User: The target is a SWIM-type domain-containing protein from Streptomyces.

Target sequence: MSWKCRPVYRGLPVPAVATWEGEWEVTPAVYLRGGRISYADPLFDASQRHRGALWRVWSLARDKGVPELGGVHPARQRLAMRRLLCQVCFLQTGTEAAREGGTLFVVGASSRAGTAGPIEDGERTPHPPVHLECAWESARSCPHLLEGMAAARVPTVRPWGVLGVLHASIGDHLVPVDPRVQVAYEDPYITRVLARQAVVELDGCRPVDLRAEAERAGLAGVGAR

Starting minibinder: MKLSRKGRREREREEKKRAIKNVVTYILNILFYLIKLAVGAPEDDDEMNLAFMDIKEKILDSI

Computed backbone of the complex, before any changes:
Amino acid sequence: MSWKCRPVYRGLPVPAVATWEGEWEVTPAVYLRGGRISYADPLFDASQRHRGALWRVWSLARDKGVPELGGVHPARQRLAMRRLLCQVCFLQTGTEAAREGGTLFVVGASSRAGTAGPIEDGERTPHPPVHLECAWESARSCPHLLEGMAAARVPTVRPWGVLGVLHASIGDHLVPVDPRVQVAYEDPYITRVLARQAVVELDGCRPVDLRAEAERAGLAGVGAR
Amino acid sequence: MKLSRKGRREREREEKKRAIKNVVTYILNILFYLIKLAVGAPEDDDEMNLAFMDIKEKILDSI
Repeated sequence: MSWKCRPVYRGLPVPAVATWEGEWEVTPAVYLRGGRISYADPLFDASQRHRGALWRVWSLARDKGVPELGGVHPARQRLAMRRLLCQVCFLQTGTEAAREGGTLFVVGASSRAGTAGPIEDGERTPHPPVHLECAWESARSCPHLLEGMAAARVPTVRPWGVLGVLHASIGDHLVPVDPRVQVAYEDPYITRVLARQAVVELDGCRPVDLRAEAERAGLAGVGAR
Repeated sequence: MKLSRKGRREREREEKKRAIKNVVTYILNILFYLIKLAVGAPEDDDEMNLAFMDIKEKILDSI
């Protein structure tokens, strides 16, 4: 199974960053060492540390079982954010971005704590970019998503930090104290977050209407079939 | 709920597969990290990272 061939479930594309039932977390126990959370094996620790953050680990088994659309595979999400790959098809977004004046980002109302309005400069997101066609194809199966979604073309995307579980020490033991925190790479707490998603900061945002963009690109007739 | 004799054997086979896949995942992550160090590849080498992910997945599927 190649990265150019996207998984399909019940005739619909499954986002590349979504986990499958056949993929499970293999994260080892974490310890506090040298002021930071660490894995016991120093080589494994080094292999799973990116920009100072230690990362959770999943096995790789796309297309095995049922897709978990609320689940995010940390290795795939991290690579999509690092290389600006489409979260749906896992292919580069740079060609479309150059043509359209920015990388397409789409966020739902739930990700913004129910806040409506356009995506603005300085907004942070754990959601990787998406191609217009991929976003439109995904939205066709749930039209209400279009009503709750904000989209923008973003010329500048900056690495910002991670989203994960914050830990504190009690004696020699680590305990989770915040299950969902965003921490900048420059923040001292980066040494205590067990990351699952990369977070980027968006700058130069130009809000777009996904339906209008799809119509201009000729996609509305394709979606109807 | 009690598993049948067939159900218990199936669970045991899946548990062994999972254990092997966990060990292989662990080893492959270390191996590919060491390969990148040895060839001097940047951490963000797009083609290498994609190729390694595809290779890891194929190996795990073969188990």

Expert: Every structure and every effect on binding here is computed, not measured.

User: Is the binder's T25->I variant expected to bind the target worse?

Expert: No, it is predicted to bind better. Binder T25, in helix 1, only grazes target V26, W58 and S59, whereas isoleucine settles against V26 and S59. A larger, nonpolar side chain probably fills the space beside the target's valine more fully. This variant becomes the reference.

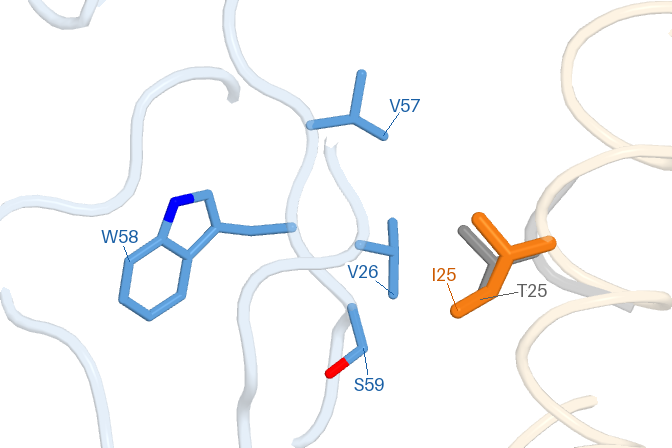
T25->I beside target V26, V57, W58 and S59, with the old side chain gray, the new one orange and target residues blue. Each close-up shows one of several predicted models, with close polar atoms joined by dashes; a bond that most other predictions lack is treated as absent in the text.

User: Is R18->N + I30->T + E57->S predicted to be a stronger binder?

Expert: No, it is predicted to be far weaker, so the reference stays. In helix 1, binder R18 lies against target W24, and binder I30 against target L43 and F44. In helix 2, binder E57 touches target L60 and holds target R62 through a salt bridge and a hydrogen bond to its backbone. Smaller polar residues could weaken all these sites, but the variant cannot be placed reliably, and no single swap can be blamed.

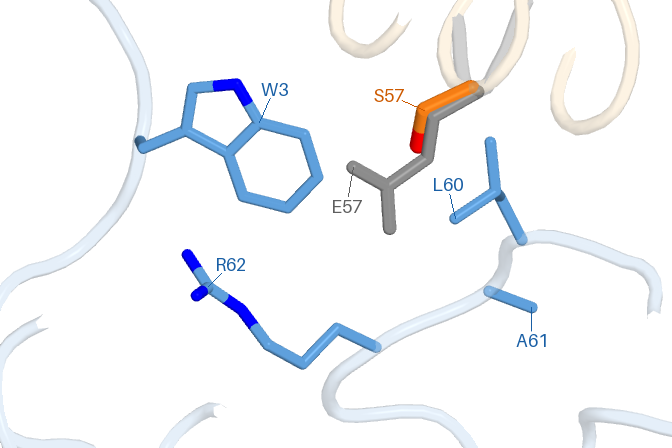
E57->S with target W3, L60, A61 and R62.

User: Tell me if V23->P is expected to compromise binding.

Expert: No, predicted binding is intact. Neither valine nor proline at this helix 1 position makes lasting contact with the target. Binder N29 gains a hydrogen bond to target Q48, without evident benefit. Proline often strains a helix, yet it seems tolerated here. The reference keeps V23.

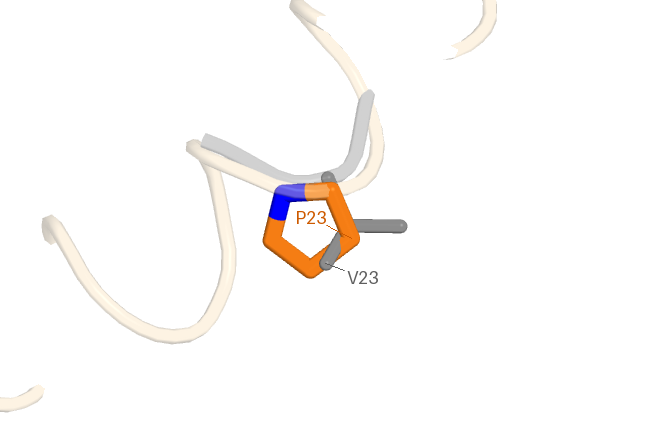
V23->P, with no target residue near enough to draw.

User: Is I25->L + I30->A + M53->R going to bind worse in the predictions?

Expert: Yes, predicted binding is far worse, and the swaps are dropped. In the reference, binder I25 meets target V26 and S59, binder I30 meets target L43 and F44, and binder M53, in helix 2, nestles among target L60, A75, R76 and L79. The variant has no dependable modelled arrangement. Alanine may leave a gap, and arginine would bring positive charge into a largely nonpolar site beside target R76, but these effects cannot be separated.

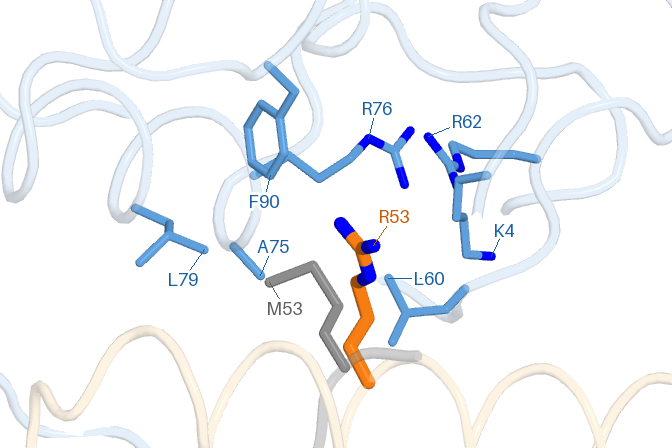
M53->R with target residues including L60, A75, R76 and L79.

User: Is R18->L + D44->E + E57->M modelled as a stronger binder?

Expert: No, it is modelled as much weaker, and the reference stands. Binder L18 still touches target W24. In the binder's loop, E44 stays against target R82 but lacks the backbone hydrogen bond D44 makes there. Binder M57 rests on target W3 and L60, giving up the salt bridge and hydrogen bond to target R62. The lost polar contacts plausibly outweigh the added nonpolar ones, though no swap is isolated.

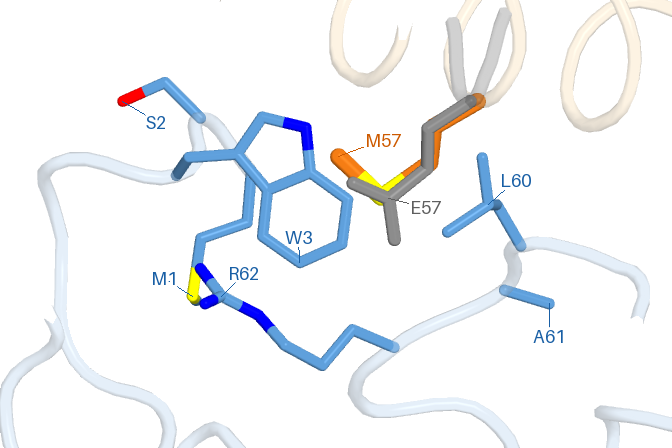
E57->M with target residues including W3, L60, A61 and R62.

User: Tell me if Y26->H + K56->Q compromises predicted binding.

Expert: It doesn't; it is predicted to strengthen it. In helix 1, binder H26 keeps tyrosine's hydrogen bond to target D41 and its packing against target D41 and F44. In helix 2, binder Q56 touches target L60 as lysine does. Binder N29 gains a hydrogen bond to target Q48, while binder L50 loses target F90. Removing a positive charge near an arginine-rich surface may help, but the contacts don't settle the cause. Both swaps enter the reference.

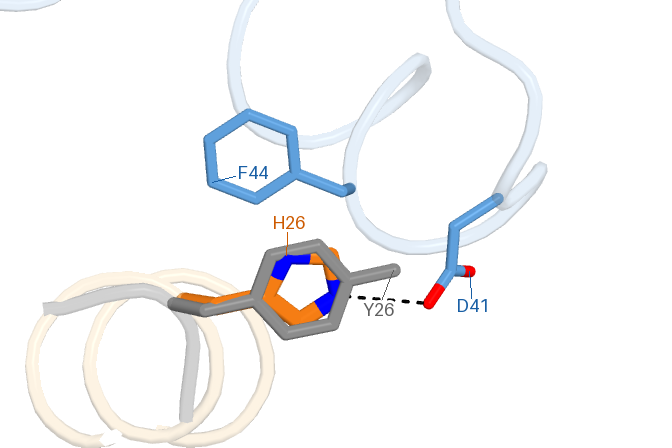
Y26->H with target D41 and F44.

User: Is the R11->Q variant predicted to bind worse?

Expert: No, predicted binding is about equal. Neither side chain at this early helix 1 position engages the target steadily in this comparison. Binder D46 picks up a salt bridge to target R83 and binder L50 regains target F90, with no clear net effect. The reference keeps R11.

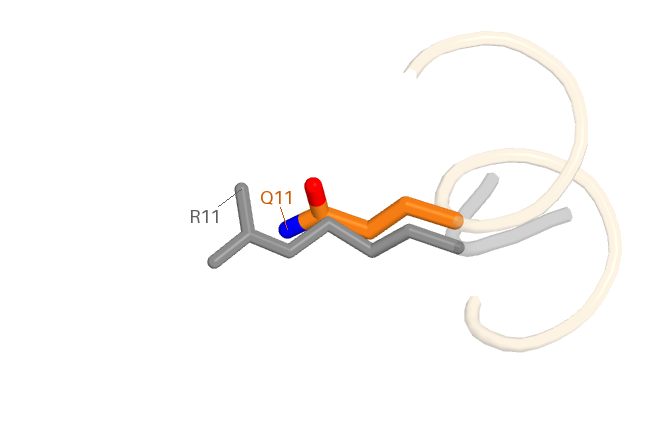
R11->Q, with no target residue close enough to show.

User: Is A19->P + L37->K + L50->A expected to be a stronger binder?

Expert: Yes, it is predicted to be stronger, and it becomes the reference. Binder positions 19 and 37, in helix 1, have no stable target contact before or after. In helix 2, binder L50 presses against target W3 and L79, while alanine only brushes target L79 and R83. Binder D54 gains a salt bridge to target R62. A smaller residue at 50 might let the helix settle differently, but the credit belongs to the three swaps together.

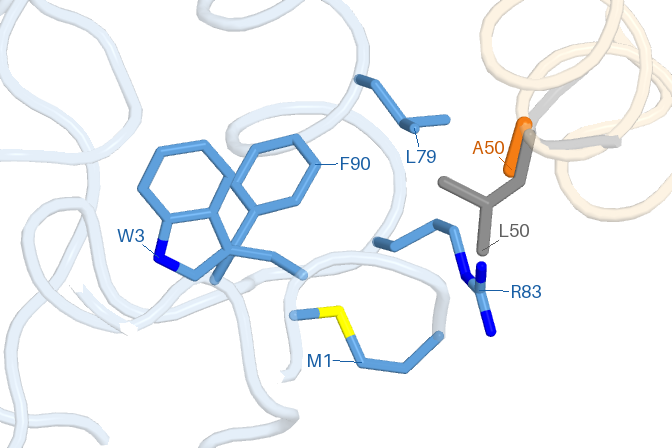
L50->A with target M1, W3, L79, R83 and F90.

User: Tell me if R18->F + H26->F + M53->F is predicted to compromise binding.

Expert: Yes, predicted binding is severely compromised, so the reference is unchanged. Binder F18 still meets target W24. Binder F26 stays against target D41 and F44, but its ring cannot hydrogen-bond to D41. Binder F53 keeps target L60 and A75, exchanging R76 for W3 and L79. Binder D44 and D46 also lose polar contacts with target R82. The missing bond at 26 or a rigid ring replacing flexible methionine could each contribute.

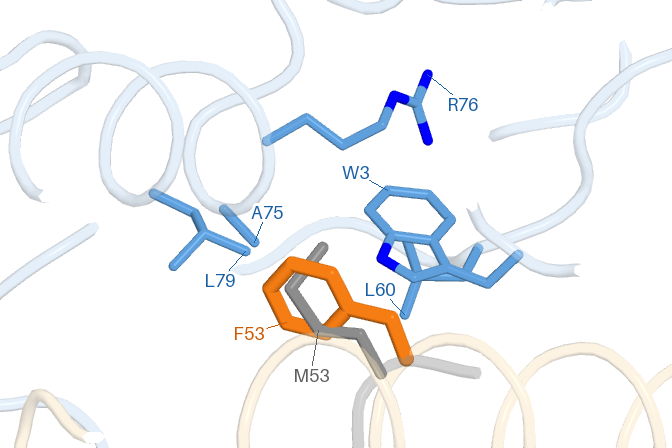
M53->F with target W3, L60, A75, R76 and L79.

User: Is R18->V + E57->I a stronger binder in the predictions?

Expert: No, it is predicted to be weaker and is not kept. Binder V18 still touches target W24. Binder I57 retains target L60 but loses A61 and every link to R62, and binder D44 loses its backbone hydrogen bond to target R82. Glutamate at 57 seems worth having despite the like charge of nearby target E23, although position 18 changes alongside it again.

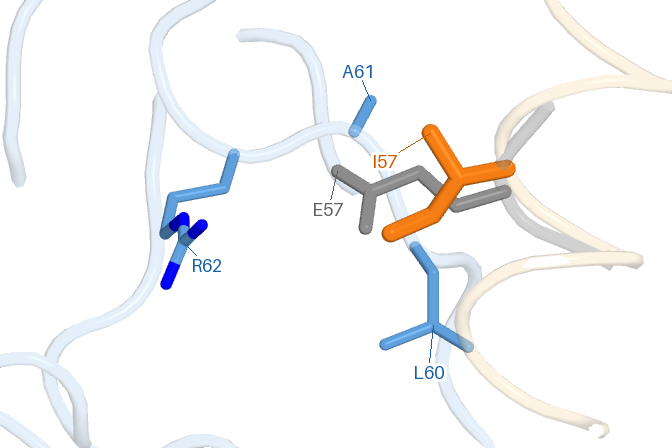
E57->I with target L60, A61 and R62.

User: Is the K2->R variant expected to bind worse?

Expert: No, it is expected to bind about equally. This loop position near the binder's N-terminus stays positive and makes no persistent target contact either way. Binder D46 slips off target L79 at no apparent cost. The reference keeps K2.

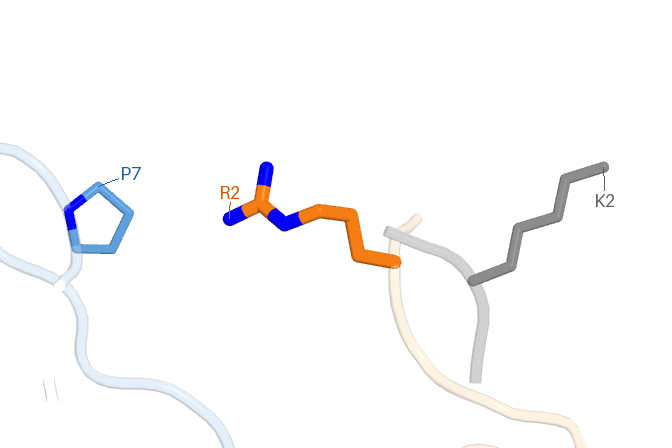
K2->R with target P7.

User: Is H26->L + N29->W + E43->W predicted to be a stronger binder?

Expert: No, predicted binding is weaker, and the reference holds. Binder L26 keeps target F44 but loses target D41. Binder W29, in helix 1, lies against target F44 and Q48 without asparagine's hydrogen bond to Q48. In the loop, binder W43 touches target S47, whereas E43 hydrogen-bonds to target H50. Each swap removes a hydrogen bond, suggesting that nonpolar bulk is a poor substitute at one or more of these sites.

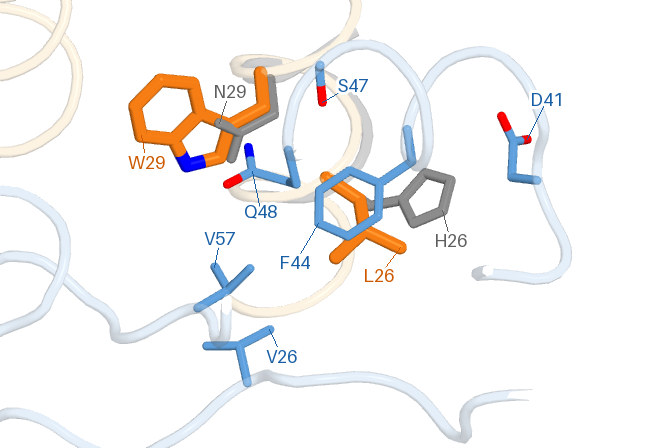
H26->L + N29->W with target residues including D41, F44, S47 and Q48.

User: Tell me if E43->S compromises modelled binding.

Expert: No, modelled binding is intact. The shorter serine in the binder's loop scarcely reaches target H50 and loses glutamate's hydrogen bond to it. That bond therefore looks dispensable, which hints that the previous variant suffers from its helix 1 swaps or from tryptophan's bulk at 43. The reference keeps E43.

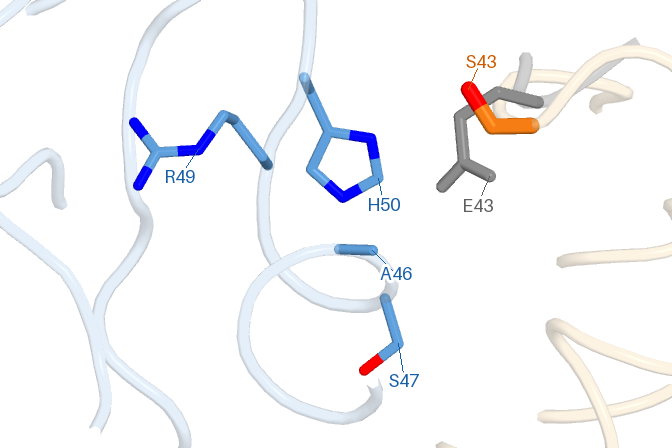
E43->S with target A46, S47, R49 and H50.

User: Is the D44->W variant predicted to bind the target worse?

Expert: No, predicted binding is about the same. Binder D44 has a salt bridge and a backbone hydrogen bond with target R82, while tryptophan finds no steady partner. Binder E43 also loses its hydrogen bond to target H50. These loop contacts apparently add little, perhaps because water competes well for them. The swap is not carried forward.

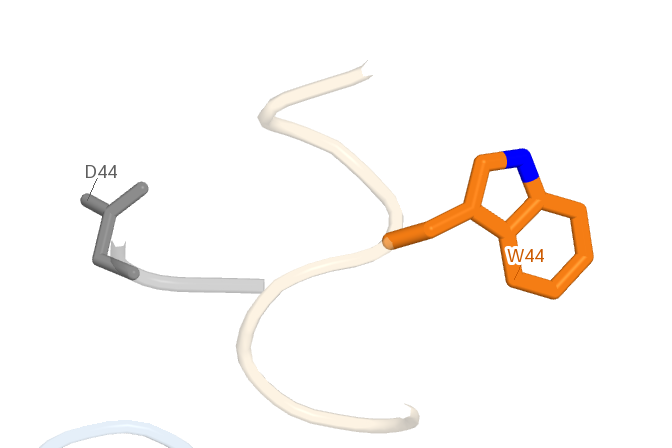
D44->W, with the old binder laid onto the new pose and no target residue near enough to draw.

User: Is K21->D expected to give a stronger binder?

Expert: No, it is predicted to be weaker, so K21 stays. Both side chains at this helix 1 position touch target W24, so the contacts alone don't explain the drop. Lysine's long chain and positive charge probably suit the electron-rich tryptophan ring better than a short, negative aspartate does, especially with target E21 and E23 in the same loop.

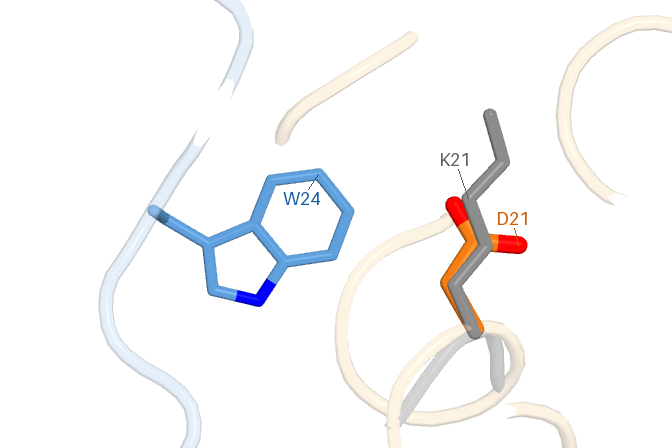
K21->D with target W24.

User: Tell me if R18->I + D46->V is expected to compromise binding.

Expert: No, predicted binding holds about level, and the reference stays. Binder I18 preserves the contact with target W24. In helix 2, binder D46 touches target L79, R82 and R83, with a salt bridge to R82; valine instead meets target R83 and L85. Binder D44 forms new bonds with target R83, possibly compensating. Arginine at 18 thus looks replaceable, which casts more suspicion on the swaps accompanying its earlier replacements.

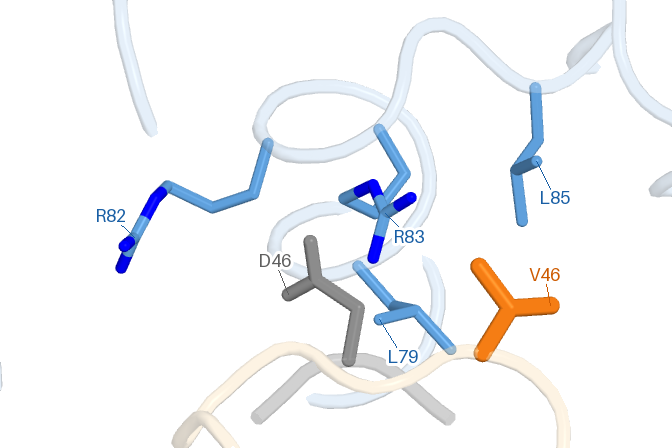
D46->V with target L79, R82, R83 and L85.

User: Which design comes out best overall?

Expert: The reference carrying A19->P + T25->I + Y26->H + L37->K + L50->A + K56->Q, which is predicted to bind far better than the start, with a confidently modelled interface.

Final sequence: MKLSRKGRREREREEKKRPIKNVVIHILNILFYLIKKAVGAPEDDDEMNAAFMDIQEKILDSI

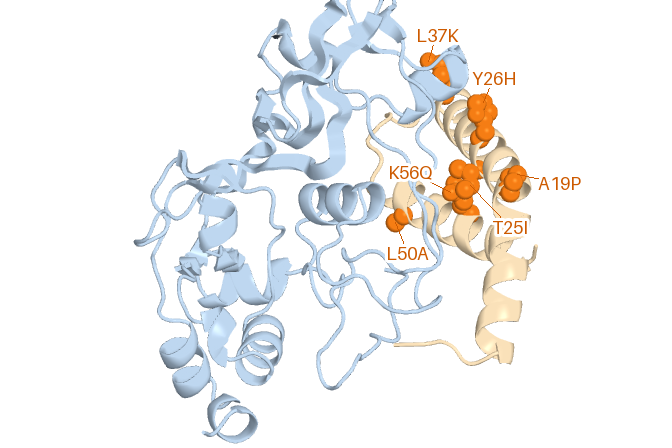
The final complex, with the target pale blue, the binder pale orange and side chains that differ from the start as orange spheres.

User: What does this target want from a binder?

Expert: Along binder helix 1, the predictions favor isoleucine over threonine at 25, against target V26 and S59, and lysine over aspartate at 21, against target W24. Single swaps support both preferences.

The evidence for the other key positions comes from combined swaps and is less certain. The predictions favor hydrogen-bonding side chains at binder 26 and 29, such as histidine for target D41 and asparagine for target Q48, with nonpolar binder I30 covering target L43 and F44. On helix 2, they favor flexible, nonpolar M53 beside target L60, A75 and R76, and acidic binder E57 and D54 paired with target R62. Alanine suffices at binder 50.

Binder positions 2, 11, 23, 43 and 44 tolerate the single swaps made there, as do 18 and 46 when changed together to isoleucine and valine. The predictions argue against aspartate at 21, and against combinations that shrink 30, put arginine or phenylalanine at 53, remove the acid at 57, or trade the hydrogen bonds at 26 and 29 for nonpolar bulk.